# Side-chain changes in an antibody Fv modelled against an Apibacter Rieske protein

The target was a Rieske domain-containing protein from Apibacter, and the sequence used may represent just one of its domains. The binder was an antibody Fv with a heavy chain (HC) and a light chain (LC).

Target sequence: MIKKNINLFLFFLIFSLFTHCTNGDKTISCFPNTSINVALDLGLPSNQNLASINGYVYVPAGPLSGTRGLIVINTSQGFVAYDRNAPHICPSESSTLEVVDDFYILCPDDGAQWLFNGQPIGDKAAGRPPKSYPAQLIGNMVYINYN

Starting Fv: VH: QVQLVQSGAEVKKPGASVKVSCKASGYTFTDYLLSWVRQAPGQGLEWMGVISSKNGSLYAQKLQGRVTMTTDTSTSTAYMELRSLRSDDTAVYYCARIYRSWFDVWGQGTTVTVSS VL: DIQMTQSPSSLSASVGDRVTITCRASEDIWKRLSWYQQKPGKAPKLLIYAASTLQTGVPSRFSGSGSGTDFTLTISSLQPEDFATYYCQQDFFLRTFGQGTKLEIK

Predicted structure:
């Protein structure tokens, strides 16, 4: 009886952890739910920084590029696209992520920081990476699509 | 108190290498990035690059290929190694802690003299 | 590279004077600018960050202003301990320091 109840409790505890991890909210509830549909031509001068590893560009805010825009980075593991709104703050000018030193991402509001792979520096973002979107290089175009 | 303490002065010949250390105390070393900045005699400040405690780094383009920056998290120490030294590498070398995007704490500086 | 040009390169002033040092960026850096003070034989010391915000522990006679390409450091009433070289620094694209402004006390 007691051993069976302990196993059942441990099962519910593990199930809660799995559903919590499965539903893992990487962003706060006020984070915009925006469709993303962006194509970047690497042949354009405005995008030439994307040709180099750790090169990046900002994509301006728009109906299909997020309320604060995007950061798109050419990493050694492929292209990544981040929403410029910090994952842990409601949208504002101060929540708009900035690149520093071609090396890290900074939230001006509270000083939260991340490496380009989304790994936090310190604990100000409570372990939340920047919100990322799928990005693919096809030919000379980087496509970023999210629904 | 937050502090960066650098290794002592070095005299080197052209073609040699130098490795400068920067020991941090009074804060969580892995929570902050570090930068290196140098100053030739009578000249202004020159940014050399940035390093994280996870051994990722980015170097100023003029120094690419001659500089290596590393950290040892077990001793809270950053290192800057400059190779193939030239006389125009004679300078005071500073480490600086990056807070957000500015340098809020600096080491005392390390003089490196390159002469034949 | 973003070039940072300071003006003047040097100046002399008396205790109590209002001193203004300017810094011009070769392109728009928004407010990504800091000011440092360096006394002879010492490391630089942060005075102003984000163009206009005073670092903790810096006397209120120091102030910064500007955005875009034109920035100003002002010392409202010069003190003897303000003898130093002053550097601006941008962090909008990599990092570049101005060439410095040497402030001498008459």
């Amino acid at each position: 009886m007691i051993k069976k109840n302990i196993n059942l409790f441990l099962f519910f505890l593990i199930f809660s952890l799995f559903t919590h991890c499965t539903n893992g909210d990487k962003t706060i509830s006020c984070f915009p739910n925006t469709s993303i549909n962006v194509a970047l031509d690497l042949g354009l001068p405005s995008n030439q920084n994307l040709a180099s590893i750790n090169g990046y560009v900002y994509v301006p805010a728009g109906p299909l590029s997020g309320t604060r825009g995007l950061i798109v980075i050419n990493t050694s593991q492929g292209f990544v696209a981040y929403d410029r709104n910090a994952p842990h703050i409601c949208p504002s000018e101060s929540s708009t992520l900035e690149v520093v030193d071609d090396f890290y991402i900074l939230c001006p509001d509270d000083g939260a920081q991340w490496l380009f792979n989304g790994q936090p520096i310190g604990d100000k973002a409570a372990g939340r990476p920047p919100k990322s979107y799928p990005a693919q290089l096809i030919g000379n175009m980087v496509y970023i699509n999210y629904n | 108190q937050v502090q960066l303490v650098q290794s002592g002065a070095e005299v080197k010949k052209p073609g040699a290498s130098v490795k400068v250390s920067c020991k941090a105390s009074g804060y969580t070393f892995t929570d902050y990035l570090l930068s290196w900045v140098r100053q030739a005699p009578g000249q202004g400040l020159e940014w050399m690059g940035v390093i994280s405690s996870k051994n990722g780094s980015l170097y100023a383009q003029k120094l690419q290929g001659r500089v290596t920056m590393t950290t040892d998290t077990s001793t809270s120490t950053a290192y800057m190694e400059l190779r193939s030294l030239r006389s125009d590498d004679t300078a005071v070398y500073y480490c600086a802690r990056i807070y957000r995007s500015w340098f809020d704490v600096w080491g005392q500086g390390t003089t490196v003299t390159v002469s034949s | 590279d973003i070039q940072m040009t300071q003006s003047p390169s040097s100046l002399s002033a008396s205790v109590g004077d209002r001193v203004t040092i300017t810094c011009r960026a070769s392109e728009d850096i928004w407010k990504r600018l800091s000011w440092y003070q360096q006394k002879p034989g010492k490391a630089p010391k942060l005075l102003i960050y984000a163009a206009s915000t005073l670092q903790t522990g810096v006397p209120s006679r120091f102030s910064g202003s500007g955005s875009g390409t034109d920035f100003t450091l002002t010392i409202s009433s010069l003190q003897p301990e303000d003898f130093a070289t002053y550097y601006c620094q941008q962090d909008f694209f990599l990092r570049t320091f101005g060439q410095g402004t040497k402030l001498e006390i008459k």

The site lay on strands and loops between target Glu98 and Lys124, where acidic residues mingled with the nonpolar side chains of Val100, Phe103, Tyr104 and Ile121. Numbering runs sequentially along each chain, without an antibody scheme, and only binder residues carry an HC or LC prefix.

All structures were predicted, and all binding outcomes were computed from their interfaces rather than measured. Each variant was compared with the working design, the best obtained up to that point.

## 1. HC position 57

The first variant had methionine in place of HC Ser57, a CDR-H2 residue that only grazed target Phe103. It was predicted to bind more weakly and was set aside. Methionine made no more of the ring than serine had, so the contacts did not explain the loss.

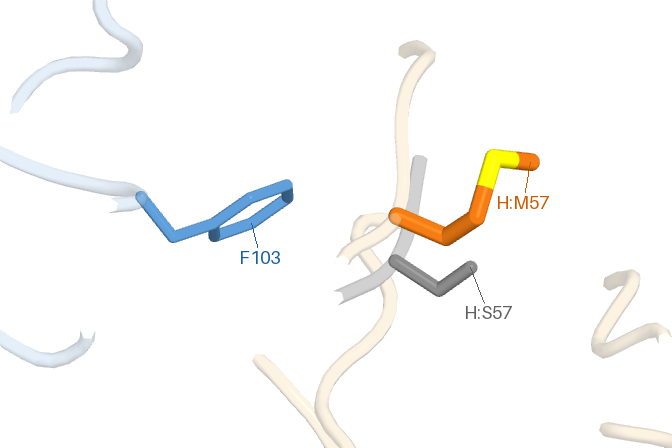
Methionine in place of HC Ser57 near target Phe103, with the old side chain gray, the new one orange and target residues blue, as in all close-ups. Throughout, dashed lines are the polar contacts of just the one model drawn; the text goes by what most predictions agree on, which may be fewer bonds.

## 2. LC position 32

In CDR-L1, lysine was tried in place of LC Arg32, which formed a salt bridge with target Glu98 and a hydrogen bond to the Val99 backbone. Predicted binding was essentially unchanged, and arginine stayed. Lysine kept the salt bridge without the hydrogen bond, suggesting that the charge mattered more.

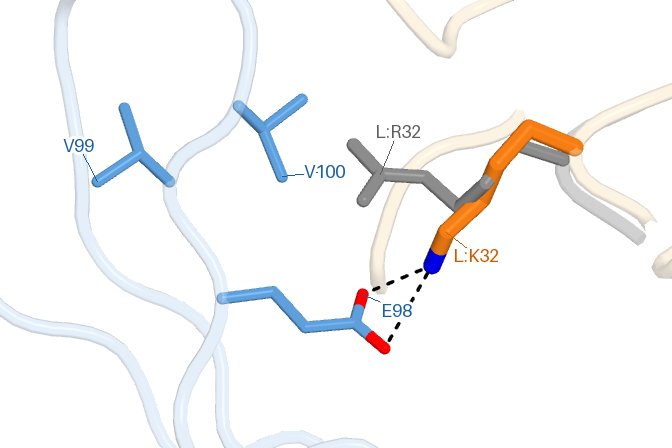
Lysine in place of LC Arg32, beside target Glu98, Val99 and Val100.

## 3. HC position 54 and LC position 32

This variant combined leucine in place of HC Lys54, which rested against target Gln119, with aspartate in place of LC Arg32, the partner of Glu98. The pair was computed to be unfavorable and was dropped. HC Leu54 lay against target Leu115, LC Asp32 found no stable contact, and HC Val50 lost touch with Asp101. Reversing the charge beside a glutamate was a plausible cause, though the changes were not separated.

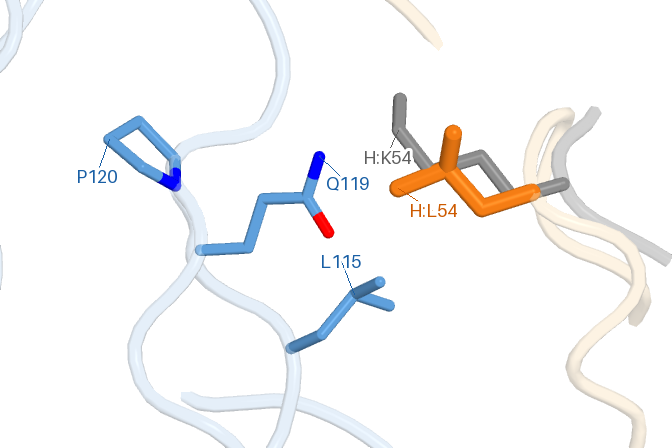
Leucine in place of HC Lys54, with target Leu115, Gln119 and Pro120.

## 4. HC position 50

Asparagine was introduced in place of HC Val50, a CDR-H2 residue packed against target Asp101 and Phe103. The predicted effect was strongly negative, so valine was retained. The variant could not be placed reliably on the target. A polar amide was probably a poor substitute for a nonpolar surface against the phenyl ring.

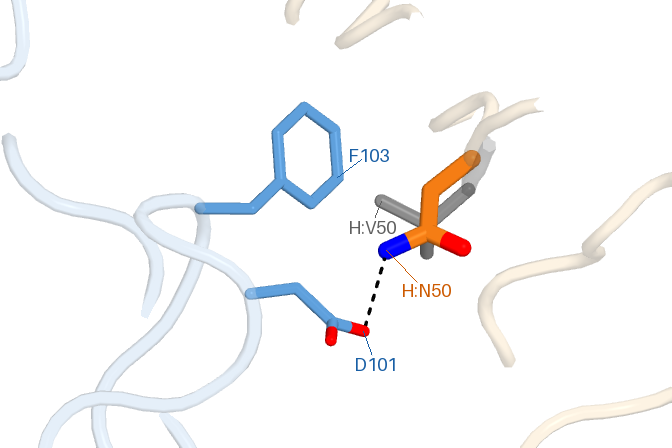
Asparagine in place of HC Val50, near target Asp101 and Phe103.

## 5. HC position 33 and LC position 32

HC Leu33, in CDR-H1, nestled against target Phe103, Tyr104 and Ile121. Arginine in place of this leucine was paired with alanine in place of LC Arg32, which bridged to Glu98. Together they were predicted to weaken binding greatly, and neither was kept. No dependable pose emerged. Forcing a charge into a hydrophobic patch and removing a salt bridge could each have contributed.

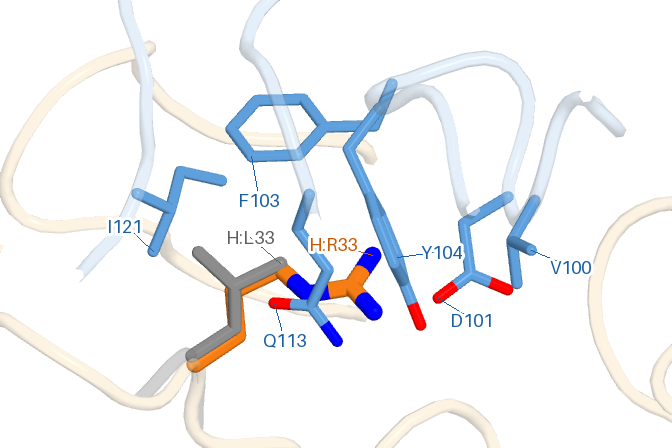
Arginine in place of HC Leu33, laid onto the working design's pose near target Phe103, Tyr104 and Ile121.

## 6. HC positions 33 and 100

Valine in place of HC Leu33, at the same patch, accompanied serine in place of HC Arg100. This CDR-H3 arginine hydrogen-bonded through its backbone to target Tyr104 and Gln113, lay along Leu106, Asp110 and Gly111, and bonded to the Pro108 backbone. The variant was predicted to bind far more weakly and was discarded. Its pose was uncertain, perhaps because both changes shortened side chains that made extensive contact.

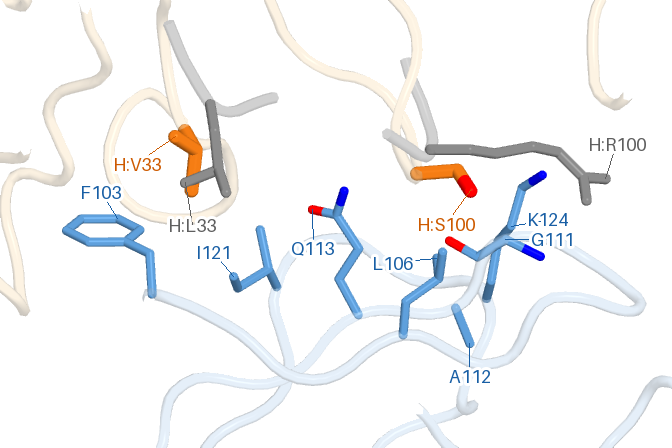
Serine in place of HC Arg100 and valine in place of HC Leu33, with target residues including Phe103, Leu106, Gln113 and Ile121.

## 7. HC position 50

Next came threonine in place of HC Val50, the neighbor of target Asp101 and Phe103. This change was predicted to diminish binding sharply, and valine remained. Yet threonine still met Phe103 and hydrogen-bonded to Asp101, while HC Asn55 gained contact with Leu115 and HC Leu58 with Asp101. Since threonine resembles valine in shape, the cost of burying a polar group offered the likeliest explanation, as it had for asparagine.

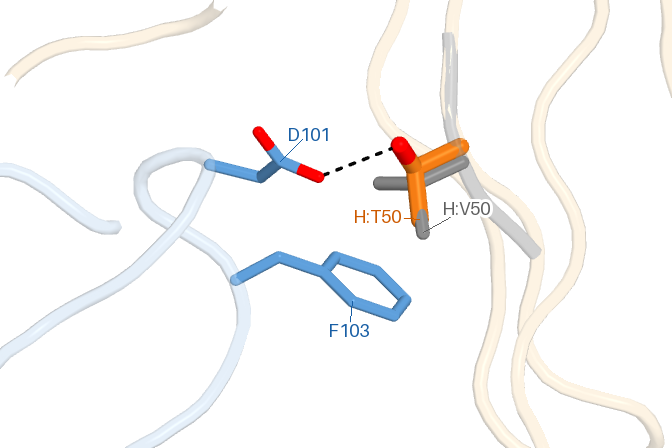
Threonine in place of HC Val50, beside target Asp101 and Phe103.

## 8. HC position 33

Valine in place of HC Leu33 was then examined alone, facing target Phe103, Tyr104 and Ile121. It was computed to be highly unfavorable and was not adopted. Again the model gave no reliable pose. Hydrophobicity alone evidently did not suffice, and leucine's reach was probably needed. This change could also account for the loss in variant 6, leaving the effect of HC Ser100 unknown.

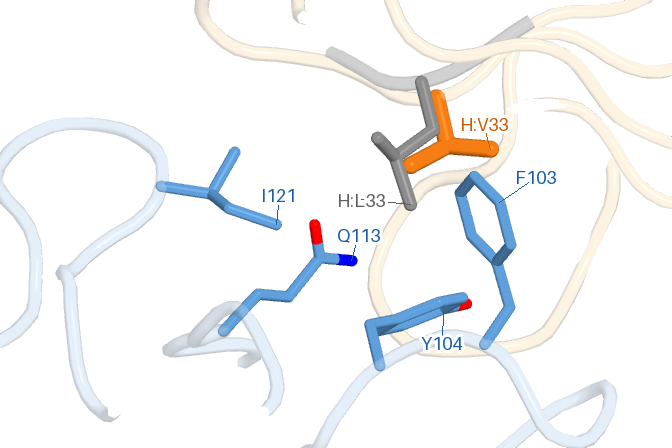
Valine in place of HC Leu33, with target Phe103, Tyr104, Gln113 and Ile121.

## 9. LC position 95

In CDR-L3, LC Arg95 pressed against target Asp101 and formed a salt bridge with it. With lysine in place of this arginine, the Fv was predicted to bind more tightly, and it became the working design. Lysine preserved both interactions, while HC Val50 lost its contact with Asp101. The smaller charged group may have fitted better, but the contacts showed no clear reason.

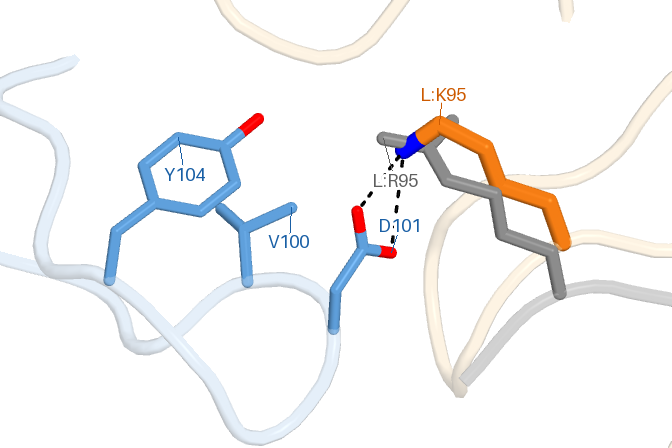
Lysine in place of LC Arg95, near target Val100, Asp101 and Tyr104.

## 10. HC positions 57 and 99

This variant carried lysine in place of HC Ser57 and glutamine in place of HC Tyr99 in CDR-H3. The original residues merely brushed target Phe103 and Lys124, respectively. A large negative effect was predicted, and the working design stood. No trustworthy pose was obtained. Such faint original contacts could not explain the loss, though either residue may have supported its loop's shape.

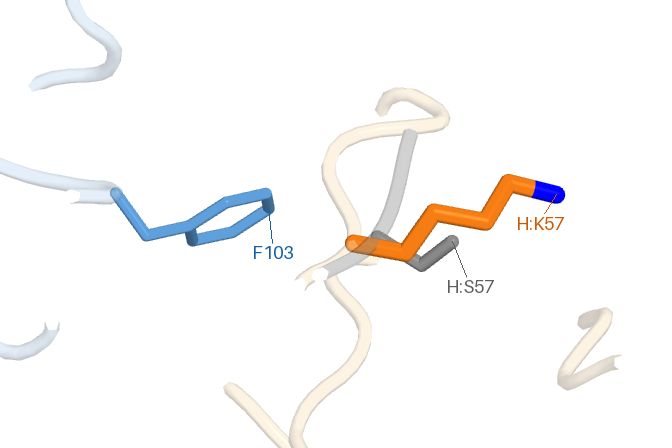
Lysine in place of HC Ser57, overlaid on the working design's pose near target Phe103.

## 11. HC position 58

Asparagine was tested in place of HC Leu58, which lay in CDR-H2 against target Asp102 and Phe103. The change was predicted to strengthen binding and was carried forward. Asparagine gave up Asp102, stayed against Phe103 and added a hydrogen bond to the Asp101 backbone. An amide of roughly leucine's size probably suited this boundary between an aromatic ring and a polar loop.

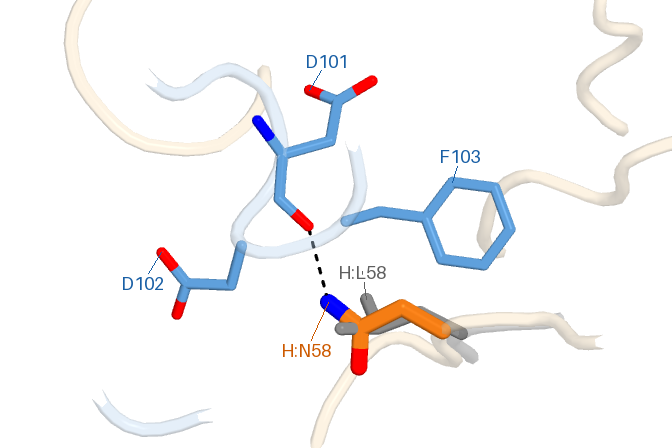
Asparagine in place of HC Leu58, with target Asp101, Asp102 and Phe103.

## 12. HC positions 51 and 54

Two CDR-H2 changes came together: asparagine in place of HC Ile51, which skimmed target Phe103, and arginine in place of HC Lys54, which by now rested on Leu115. They were predicted to diminish binding severely and were left behind. HC Asn51 remained marginal, and HC Arg54 made only glancing contact with target Leu115, Gln119 and Pro120. Looser packing, or loss of the isoleucine's support for the loop, may have been responsible.

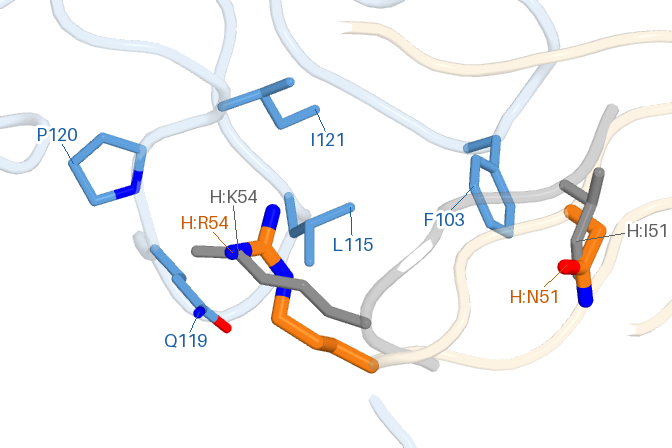
Arginine in place of HC Lys54 and asparagine in place of HC Ile51, with target Phe103, Leu115, Gln119, Pro120 and Ile121.

## 13. HC positions 56 and 100

Glutamate in place of HC Gly56, a CDR-H2 residue hardly in contact with target Phe103, was combined with tyrosine in place of HC Arg100, which lay along the target from Tyr104 to Gln113. The pair was predicted to boost binding, and both entered the working design.

HC Glu56 packed against Phe103. HC Tyr100 retained the backbone hydrogen bonds to Tyr104 and Gln113, lay against Pro108, Asp110 and Gly111, and bonded to the backbone of Asp110 instead of Pro108. HC Asp31 came close to the like-charged target Asp123. Added packing at either changed position could have explained the gain, and a positive charge at HC 100 appeared dispensable.

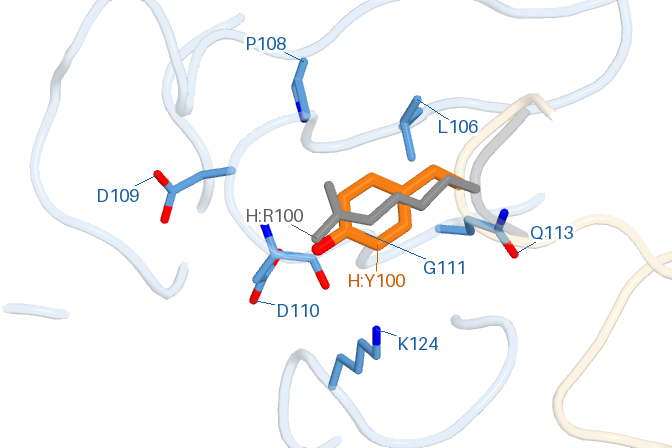
Tyrosine in place of HC Arg100, with target residues including Leu106, Pro108, Asp110, Gly111 and Gln113.

## 14. HC positions 58 and 98

HC Asn58 bonded to the target Asp101 backbone and touched Phe103, while HC Ile98 in CDR-H3 lightly met Asp101, Tyr104 and Gln113. Phenylalanine in place of the former and leucine in place of the latter were computed to be very unfavorable, and both were dropped. HC Phe58 packed against Asp102 and Phe103, HC Leu98 settled on Tyr104, and HC Tyr100 gained a bond to the Gly111 backbone, but LC Leu94 lost Asp102. The missing asparagine hydrogen bond, or crowding from either change, may have outweighed these additions.

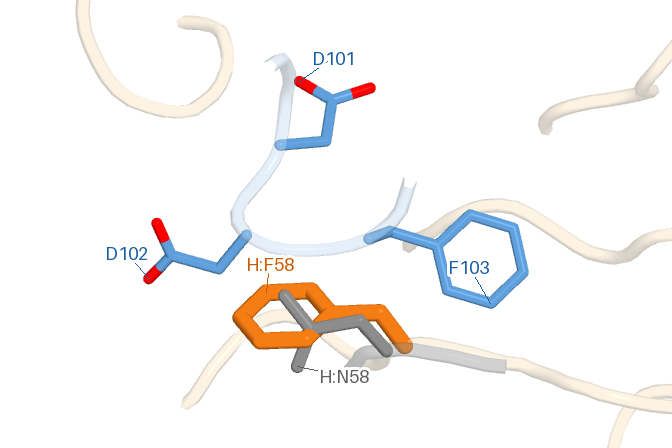
Phenylalanine in place of HC Asn58, near target Asp101, Asp102 and Phe103.

## 15. HC position 31

Isoleucine was tried in place of HC Asp31, which sat in CDR-H1 against target Gly122 and near the negative charge of Asp123. The predicted effect was negative, so aspartate stayed. Isoleucine kept the Gly122 contact and removed the like-charge pairing, but HC Lys54 lost contact with Leu115. Any relief from repulsion was apparently too small to offset that loss or the exposure of a hydrophobic group.

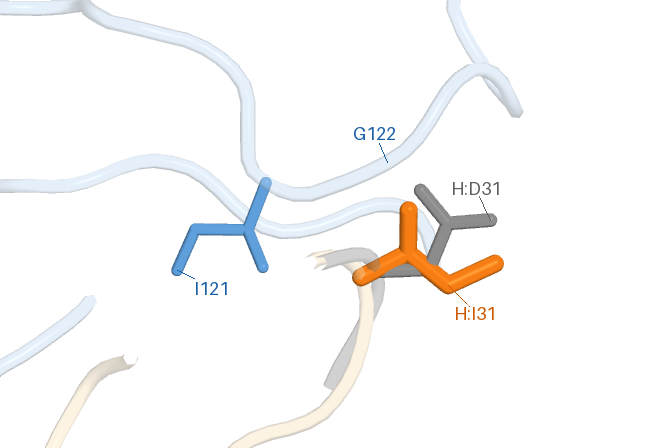
Isoleucine in place of HC Asp31, beside target Ile121 and Gly122.

## 16. LC positions 91 and 95

In CDR-L3, tyrosine in place of LC Asp91, which scarcely reached target Val100, was paired with arginine in place of LC Lys95, the salt-bridge partner of Asp101. The predicted effect was neutral, and the working design was kept. LC Tyr91 made no lasting contact, whereas LC Arg95 both packed against and bridged to Asp101. Given the earlier preference for lysine, the changes may have offset each other, or that preference may have depended on context.

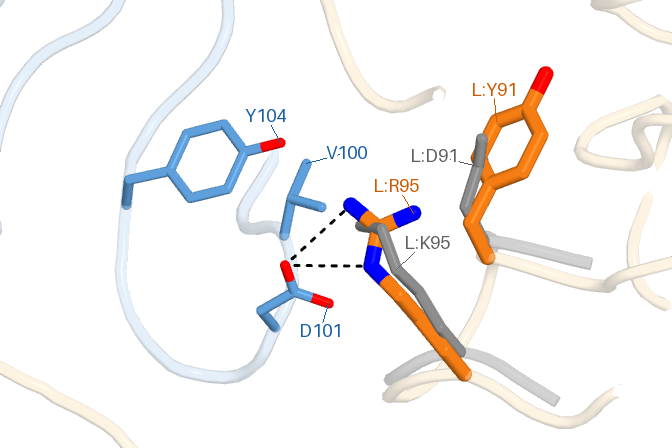
Arginine in place of LC Lys95 and tyrosine in place of LC Asp91, with target Val100, Asp101 and Tyr104.

## The resulting design and the target's preferences

The best design was variant 13, which carried HC Glu56, HC Asn58, HC Tyr100 and LC Lys95. It was predicted to bind far more tightly than the starting Fv, with a confidently modelled interface.

Final Fv: VH: QVQLVQSGAEVKKPGASVKVSCKASGYTFTDYLLSWVRQAPGQGLEWMGVISSKNESNYAQKLQGRVTMTTDTSTSTAYMELRSLRSDDTAVYYCARIYYSWFDVWGQGTTVTVSS VL: DIQMTQSPSSLSASVGDRVTITCRASEDIWKRLSWYQQKPGKAPKLLIYAASTLQTGVPSRFSGSGSGTDFTLTISSLQPEDFATYYCQQDFFLKTFGQGTKLEIK

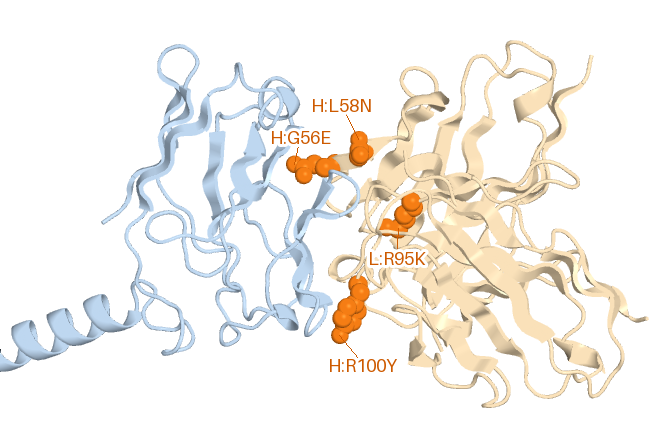
The whole final complex, with the target pale blue, the binder pale orange and side chains differing from the start shown as orange spheres.

The predictions favored nonpolar side chains of suitable size against target Phe103, Tyr104 and Ile121, specifically leucine at HC 33 and valine at HC 50. Around Phe103 they favored HC Asn58, which could also bond to the Asp101 backbone. HC Tyr100, anchored by backbone hydrogen bonds and covering target Pro108, Asp110 and Gly111, was favored jointly with HC Glu56.

The target's acidic residues were well matched by positive charges on the light chain: arginine or lysine at LC 32 for Glu98, and lysine at LC 95 for Asp101, with arginine a workable alternative. HC Trp47 and LC Leu94 also packed around Asp101 but were never varied.

The predictions argued against shortening HC Leu33, making HC 50 polar, and placing methionine at HC 57 or isoleucine at HC 31. Variants lacking the positive charge at LC 32 were also disfavored, though always alongside another change. An added hydrogen bond did not by itself ensure a predicted gain, and seemed to help only where the position tolerated a polar group.